A binder for this site on a desulfoferrodoxin family protein from Bacillota faces a mixed surface, where acidic side chains and exposed backbone lie beside aromatic and aliphatic groups. It has to cover nonpolar surface without leaving polar atoms stripped of water and unpartnered.

The target sequence: MPTKAADEEKLDVSQIENDWFITSDHPMTKEHYISFIAFATGEQVLVIKQYPEWALQTRIPKRKHGMLLWYCTKHGLFYQLI

The starting binder, a 120-residue nanobody: QVQLVESGGGLVQAGGSLRLSCAASGSFRIIYIMGWYRQAPGKQREVVATSFISGRTKYADSVKGRFTISRDNDKNTVDLQMNNLKPEDTADYYCRAAARLPSGRSLYYWGQGTQVTVSS

Predicted complex (target, then binder):
């Protein structure tokens, strides 16, 4: 069961052109990192791998509504509505 | 390559104020996170404040209401206004940035630090 992210745990979401630009200050070390970000809409789920030792960042196509999910290797699966 | 240079540290009396500044330079496409961390002697480095490209900011609970982070995207600088300083704010303060390089890689960069000492 994914955990609903508290405000301080949420990924940062901004719009660039027709995309959501996703960033975070979450740790990205080999021992503690976010291993993927997923964007689920009513029709599709897009999953993008993230890599340790790299800063967390990705662009996803903008949709009116959706669920952003991510997996923290230490704390499990989280979600937020966007 | 991204270089971060902090300034503004020093000795201040409790209740006083300081403004830290960090300037980013070098080769990068975009800096999408800039923030401040601190490390007191014998303690782990902790986040103080973060400024995201969206304009969102985050603060450690211990500094909320006293510290204000601000960012100038044109100059690629981030400042930390520290008001009502307390002895427990004494630490080395580090600027950190997350940047996308011309190569396409996204990496974190750290400054060398600036010391803040708050005397009682």
């Amino acid at each position: 069961m994914p955990t609903k992210a508290a405000d301080e745990e949420k990924l940062d979401v901004s719009q660039i052109e027709n995309d959501w630009f996703i960033t975070s200050d979450h740790p990205m070390t080999k021992e503690h990192y976010i291993s993927f970000i997923a964007f689920a809409t009513g029709e599709q789920v897009l999953v993008i791998k993230q890599y340790p030792e790299w800063a967390l960042q990705t662009r996803i196509p903008k949709r009116k509504h959706g669920m952003l999910l991510w997996y923290c290797t230490k704390h499990g699966l989280f979600y937020q509505l966007i | 390559q991204v270089q971060l240079v902090e300034s503004g540290g020093g000795l201040v009396q409790a209740g006083g104020s300081l403004r830290l500044s960090c300037a980013a330079s070098g080769s990068f496409r975009i800096i999408y996170i800039m923030g401040w961390y601190r490390q007191a002697p014998g303690k782990q480095r902790e986040v103080v404040a973060t400024s995201f490209i969206s304009g969102r900011t985050k603060y450690a609970d211990s500094v909320k209401g006293r510290f204000t982070i601000s960012r100038d995207n044109d100059k690629n600088t981030v400042d930390l206004q520290m008001n009502n300083l307390k002895p427990e704010d004494t630490a080395d303060y580090y600027c950190r940035a997350a940047a996308r390089l011309p190569s396409g890689r996204s990496l974190y960069y750290w400054g060398q630090g600036t010391q803040v000492t708050v005397s009682s």

Residues are numbered sequentially along each chain, without an antibody numbering scheme. Each candidate is compared with the parent sequence, the best design up to that point. All structures and outcomes here are computational predictions for the interface, not measurements.

## R100N

What happens when a CDR3 arginine becomes a shorter, neutral asparagine? R100N outperforms the starting design in silico and is carried forward. R100 hydrogen-bonds to the target's Q57, which N100 only grazes. Binder Y32 gains a hydrogen bond to the target's L56 backbone, while binder I33 and Y108 lose some contacts. This mixed exchange doesn't clearly explain the gain.

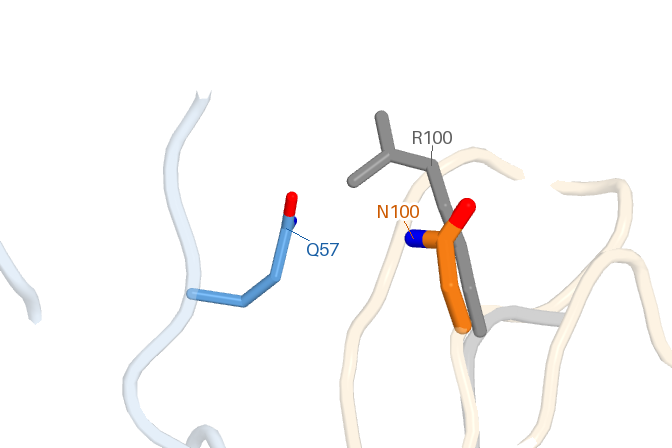
R100N beside target Q57, with the old side chain in gray, the new one in orange and target residues in blue. Each close-up shows one of several predicted models, with close polar atoms joined by dashes; a bond that most other predictions lack is treated as absent in the text.

## S106M

Can methionine replace a small polar residue in CDR3? With S106M, computed binding goes down sharply. S106 rests against the target's A55, pairs with it backbone to backbone, and hydrogen-bonds to target Q57. The candidate has no reliable pose, perhaps because a long, nonpolar side chain disturbs that close approach.

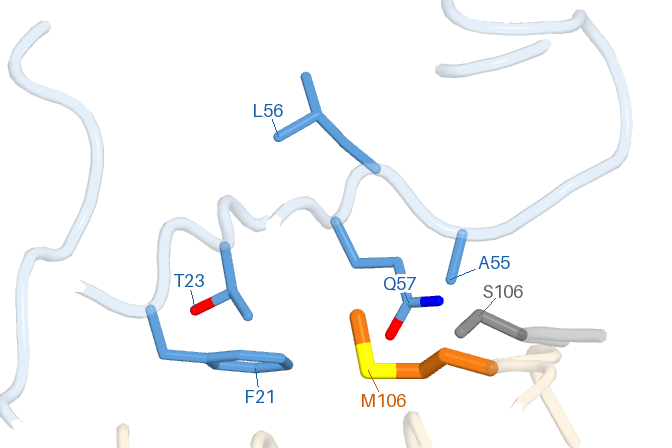
S106M with target F21, T23, A55, L56 and Q57.

## R56S

Will serine do in place of CDR2's arginine? R56S is a far poorer predicted binder. R56 donates hydrogen bonds to the backbone of target D7 and K10, and without it the complex cannot be modelled with confidence. Serine probably lacks the reach, and it carries no charge to complement this acidic stretch.

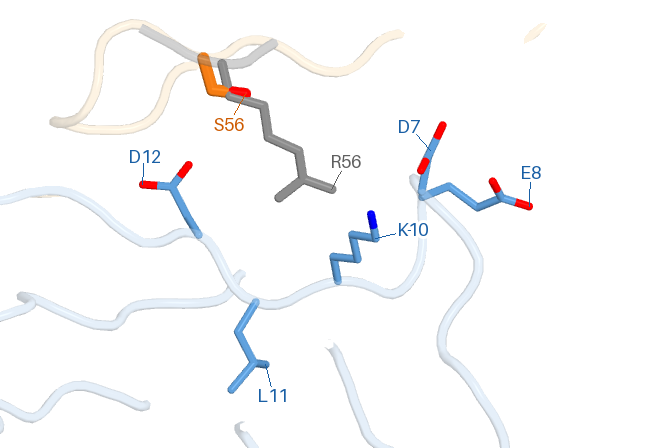
R56S with target D7, E8, K10, L11 and D12.

## F52Y

How much does one added hydroxyl matter in CDR2? F52Y is predicted to weaken binding greatly. F52 lies against the target's D12, S24 and D25, whereas the tyrosine version finds no convincing placement. Despite the polar neighbors, there may be no room for a hydroxyl at the ring's tip.

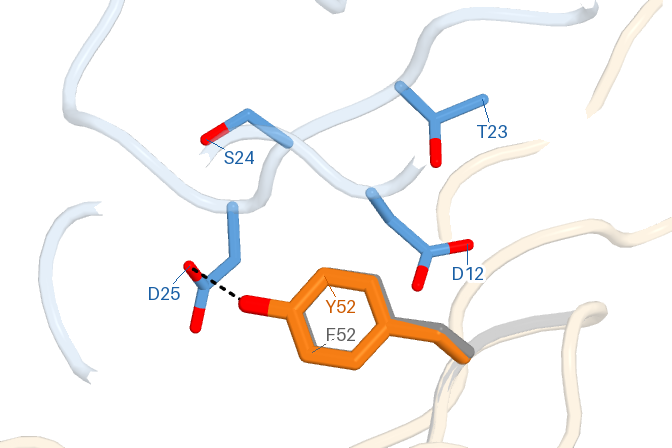
F52Y with target D12, T23, S24 and D25.

## R105G

What if CDR3 loses a side chain altogether? R105G underperforms in silico. R105 packs against the target's W54, but glycine hardly reaches it, and a new contact between binder Y108 and target M28 does not compensate. Uncovering the tryptophan is a likely cost, as is glycine's extra flexibility.

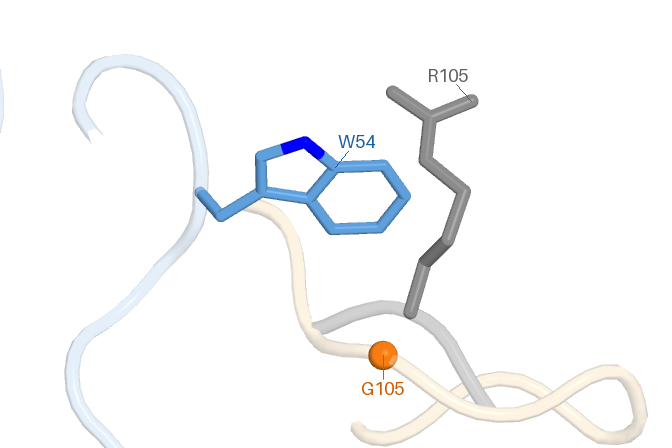
R105G beside target W54.

## S106N

How does asparagine fare at position 106? Computed binding goes up, and S106N joins R100N in the parent sequence. N106 keeps the packing and backbone hydrogen bond with target A55. Serine's bond to target Q57 disappears, as does the one from binder Y32 to the target's L56 backbone. A compact polar residue seems to fit, though these contacts don't account for the improvement.

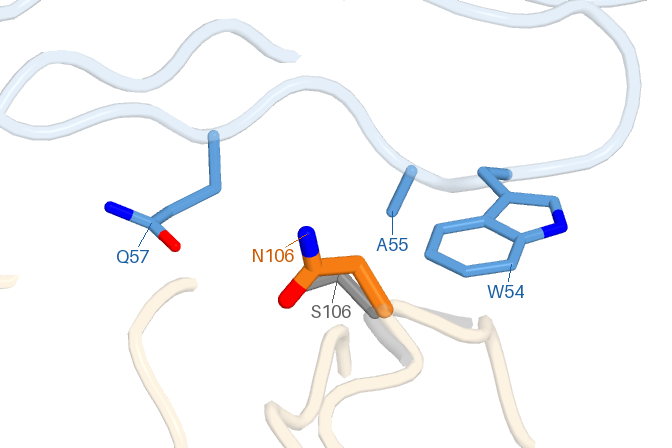
S106N with target W54, A55 and Q57.

## A98L

Is there a place for leucine early in CDR3? A98L underperforms badly in silico. A98 only brushes the target's A55, and enlarging it leaves no dependable pose. A light contact need not mean spare room: leucine may crowd the target or the binder's own loop.

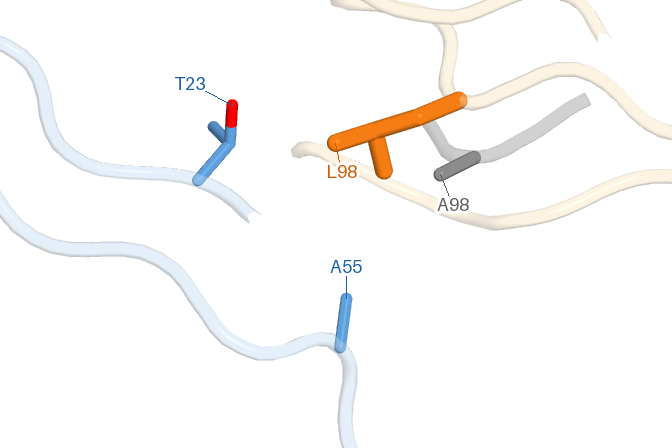
A98L with target T23 and A55.

## T50Y

What does an aromatic ring do at the start of CDR2? T50Y makes a much poorer predicted binder. T50 sits against the target's D25, while the tyrosine candidate cannot be placed confidently. Both residues carry a hydroxyl, so the ring's bulk is the likelier problem.

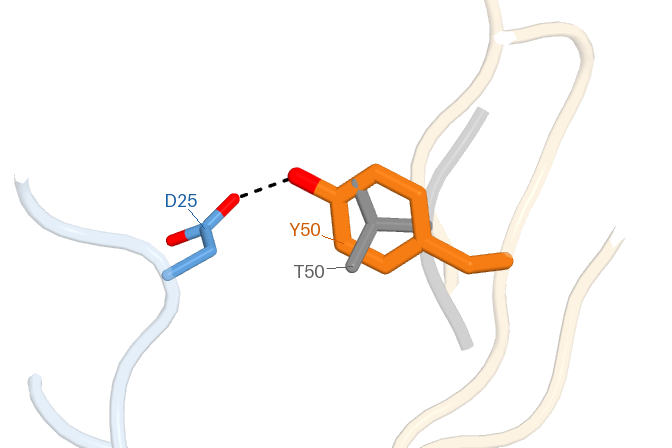
T50Y beside target D25.

## R96Y

Can tyrosine stand in for the arginine at the base of CDR3? Computed binding falls steeply with R96Y. Both residues make only glancing contact with target D25, so direct contacts don't explain the drop. Arginine may offer longer-range attraction to that aspartate, or help support the loop.

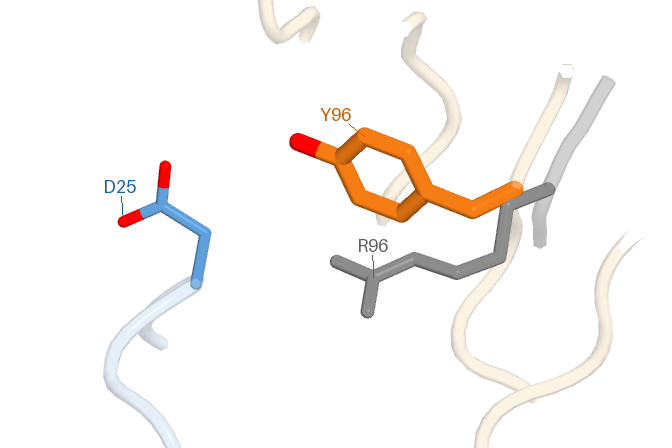
R96Y beside target D25.

## R56L

How does a hydrophobic residue do at position 56? R56L is predicted to weaken binding severely. In the current parent sequence, R56 forms a salt bridge with target D12 alongside its bonds to the D7 and K10 backbone. Leucine's side chain can supply neither interaction and, like serine, yields no trustworthy pose. Together they suggest that arginine's reach and charged tip both matter.

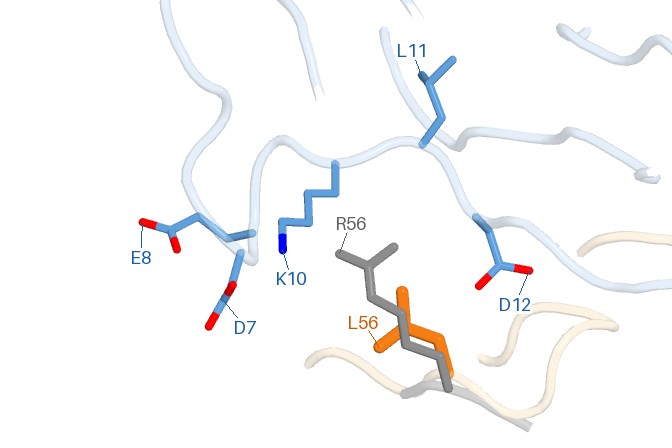
R56L, laid onto the earlier design's pose, with target D7, E8, K10, L11 and D12.

## Y32F

What comes of removing a hydroxyl in CDR1? Y32F is a better predicted binder and enters the parent sequence. F32 retains tyrosine's packing against target F21, T23 and Q57 and adds A55. Tyrosine's hydrogen bond to the target had already gone with S106N, so a plain ring may fit this patch without the cost of burying an unpaired hydroxyl.

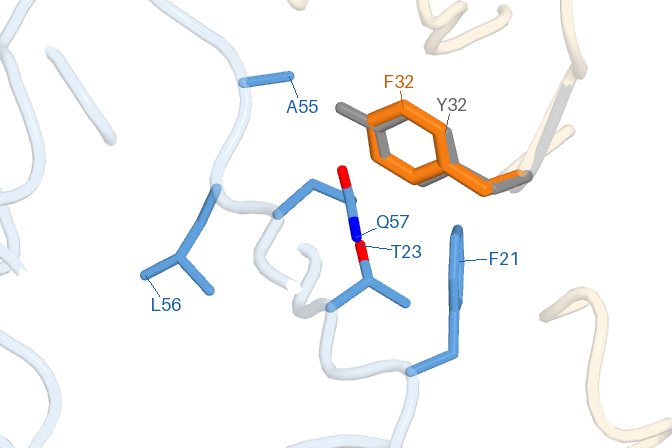
Y32F with target F21, T23, A55, L56 and Q57.

## I53Y

Does swapping CDR2's isoleucine for tyrosine make a difference? I53Y leaves computed binding about level and is not kept. Y53 preserves the contact with target F21 and extends to I16. Hydrogen bonds also appear from binder S54 to target D12 and from binder N106 to target Q57. The position accepts a ring, but extra contacts bring no clear predicted benefit.

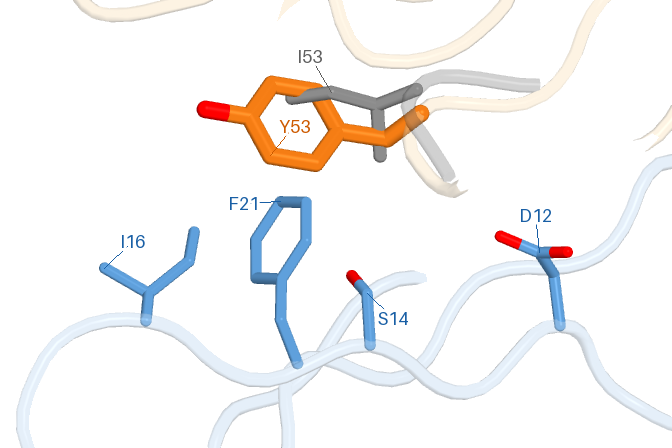
I53Y with target D12, S14, I16 and F21.

## F32T

Could a small polar residue serve at position 32? F32T underperforms by a wide margin in silico. Threonine still touches target T23 and Q57 and hydrogen-bonds to the latter, but loses F21 and A55. Binder N106 also gains bonds to Q57, while binder I53 loses target F21, and binder I33 and T50 stop packing on target D25. The new hydrogen bonds apparently cannot replace the packing that an aromatic ring supports.

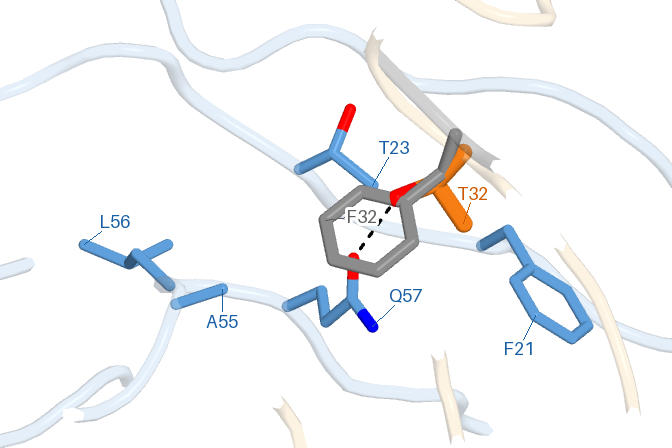
F32T with target F21, T23, A55, L56 and Q57.

## R105L

What about leucine at position 105? R105L performs much like the parent sequence in silico, and arginine stays. Leucine packs against target W54, as arginine does. Taken with the glycine result, this suggests that covering the tryptophan matters more than carrying a charge.

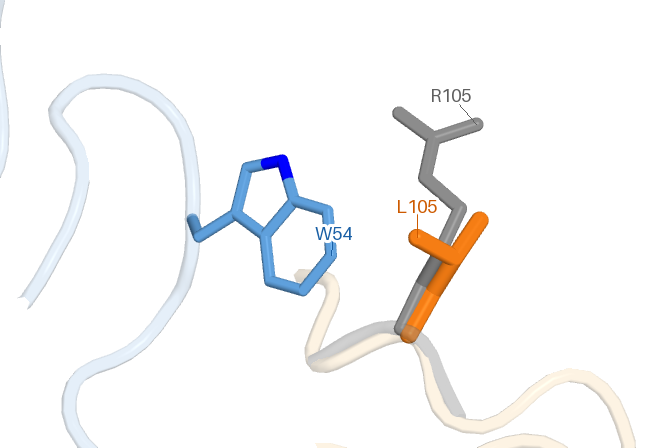
R105L beside target W54.

## I33P

How does proline sit in CDR1? I33P is predicted to weaken binding considerably. I33 spans target T23, S24 and D25, whereas proline merely skims S24. The lost packing is a plausible cause, and proline may also distort the backbone next to binder F32.

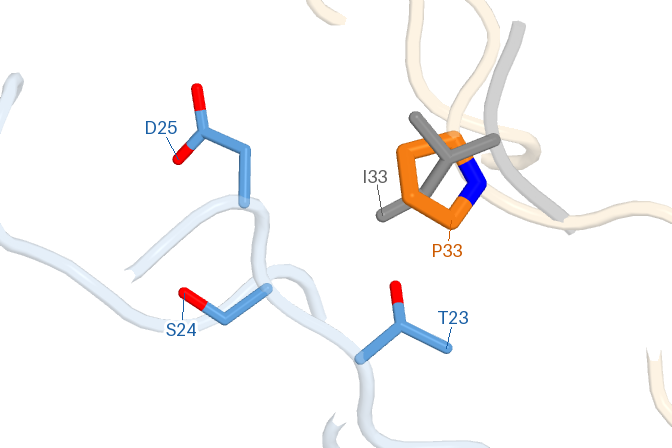
I33P with target T23, S24 and D25.

## N106S

What does serine do at position 106 now that F32 is present? N106S leaves predicted binding essentially unchanged, so asparagine remains. Serine keeps the backbone bond to target A55 and regains its bond to Q57, though it no longer packs on A55. Binder L107 picks up target W54. Asparagine's earlier advantage seems to depend on the surrounding sequence.

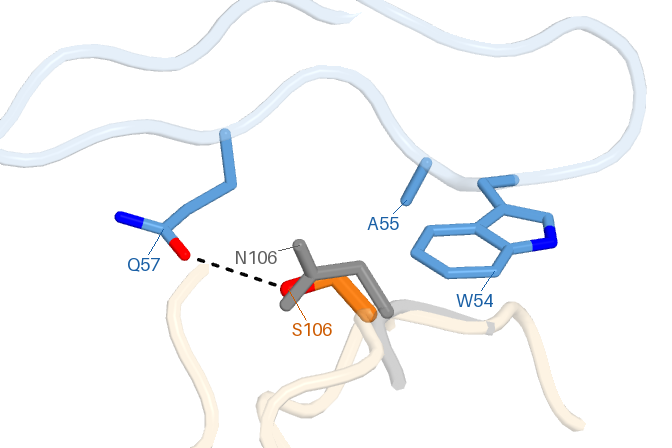
N106S with target W54, A55 and Q57.

## What the predictions favor

The best design overall is Y32F + R100N + S106N, a far better predicted binder than the start, with a confidently modelled interface.

Its sequence: QVQLVESGGGLVQAGGSLRLSCAASGSFRIIFIMGWYRQAPGKQREVVATSFISGRTKYADSVKGRFTISRDNDKNTVDLQMNNLKPEDTADYYCRAAANLPSGRNLYYWGQGTQVTVSS

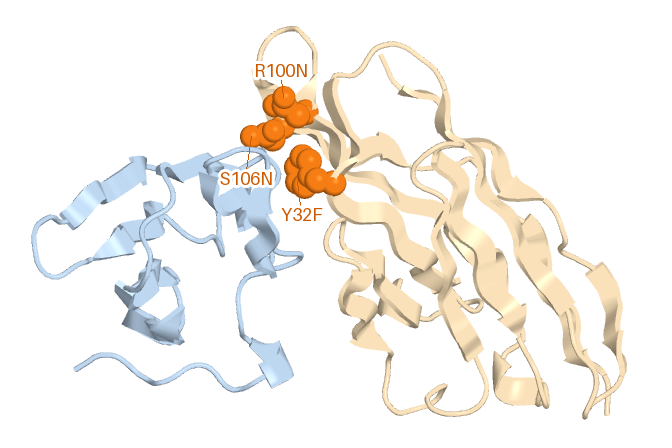
The final complex, with the target in pale blue, the binder in pale orange and side chains that differ from the start as orange spheres.

Against the target's F21, T23, A55 and Q57, the predictions favor an aromatic ring at binder position 32, with phenylalanine ahead of tyrosine. Beside it, isoleucine at 33 covers target T23 through D25, and either isoleucine or tyrosine at 53 covers target F21.

Toward the acidic part of the target, they favor keeping binder R56 for the D7 and K10 backbone, R96 near D25, an unsubstituted ring at 52 and a small residue at 50. Binder S54 bonds to target D12 and binder K58 forms a salt bridge with target D25, though neither was varied.

In CDR3, asparagine is preferred to arginine at 100. Position 105 needs enough side chain to cover target W54, and 106 suits a compact polar residue, asparagine or serine, whose backbone pairs with target A55.

The changes to avoid, by these predictions, are added bulk at binder positions 50, 52 and 98, methionine at 106, proline at 33, glycine at 105, threonine at 32, and loss of the arginine at 56 or 96.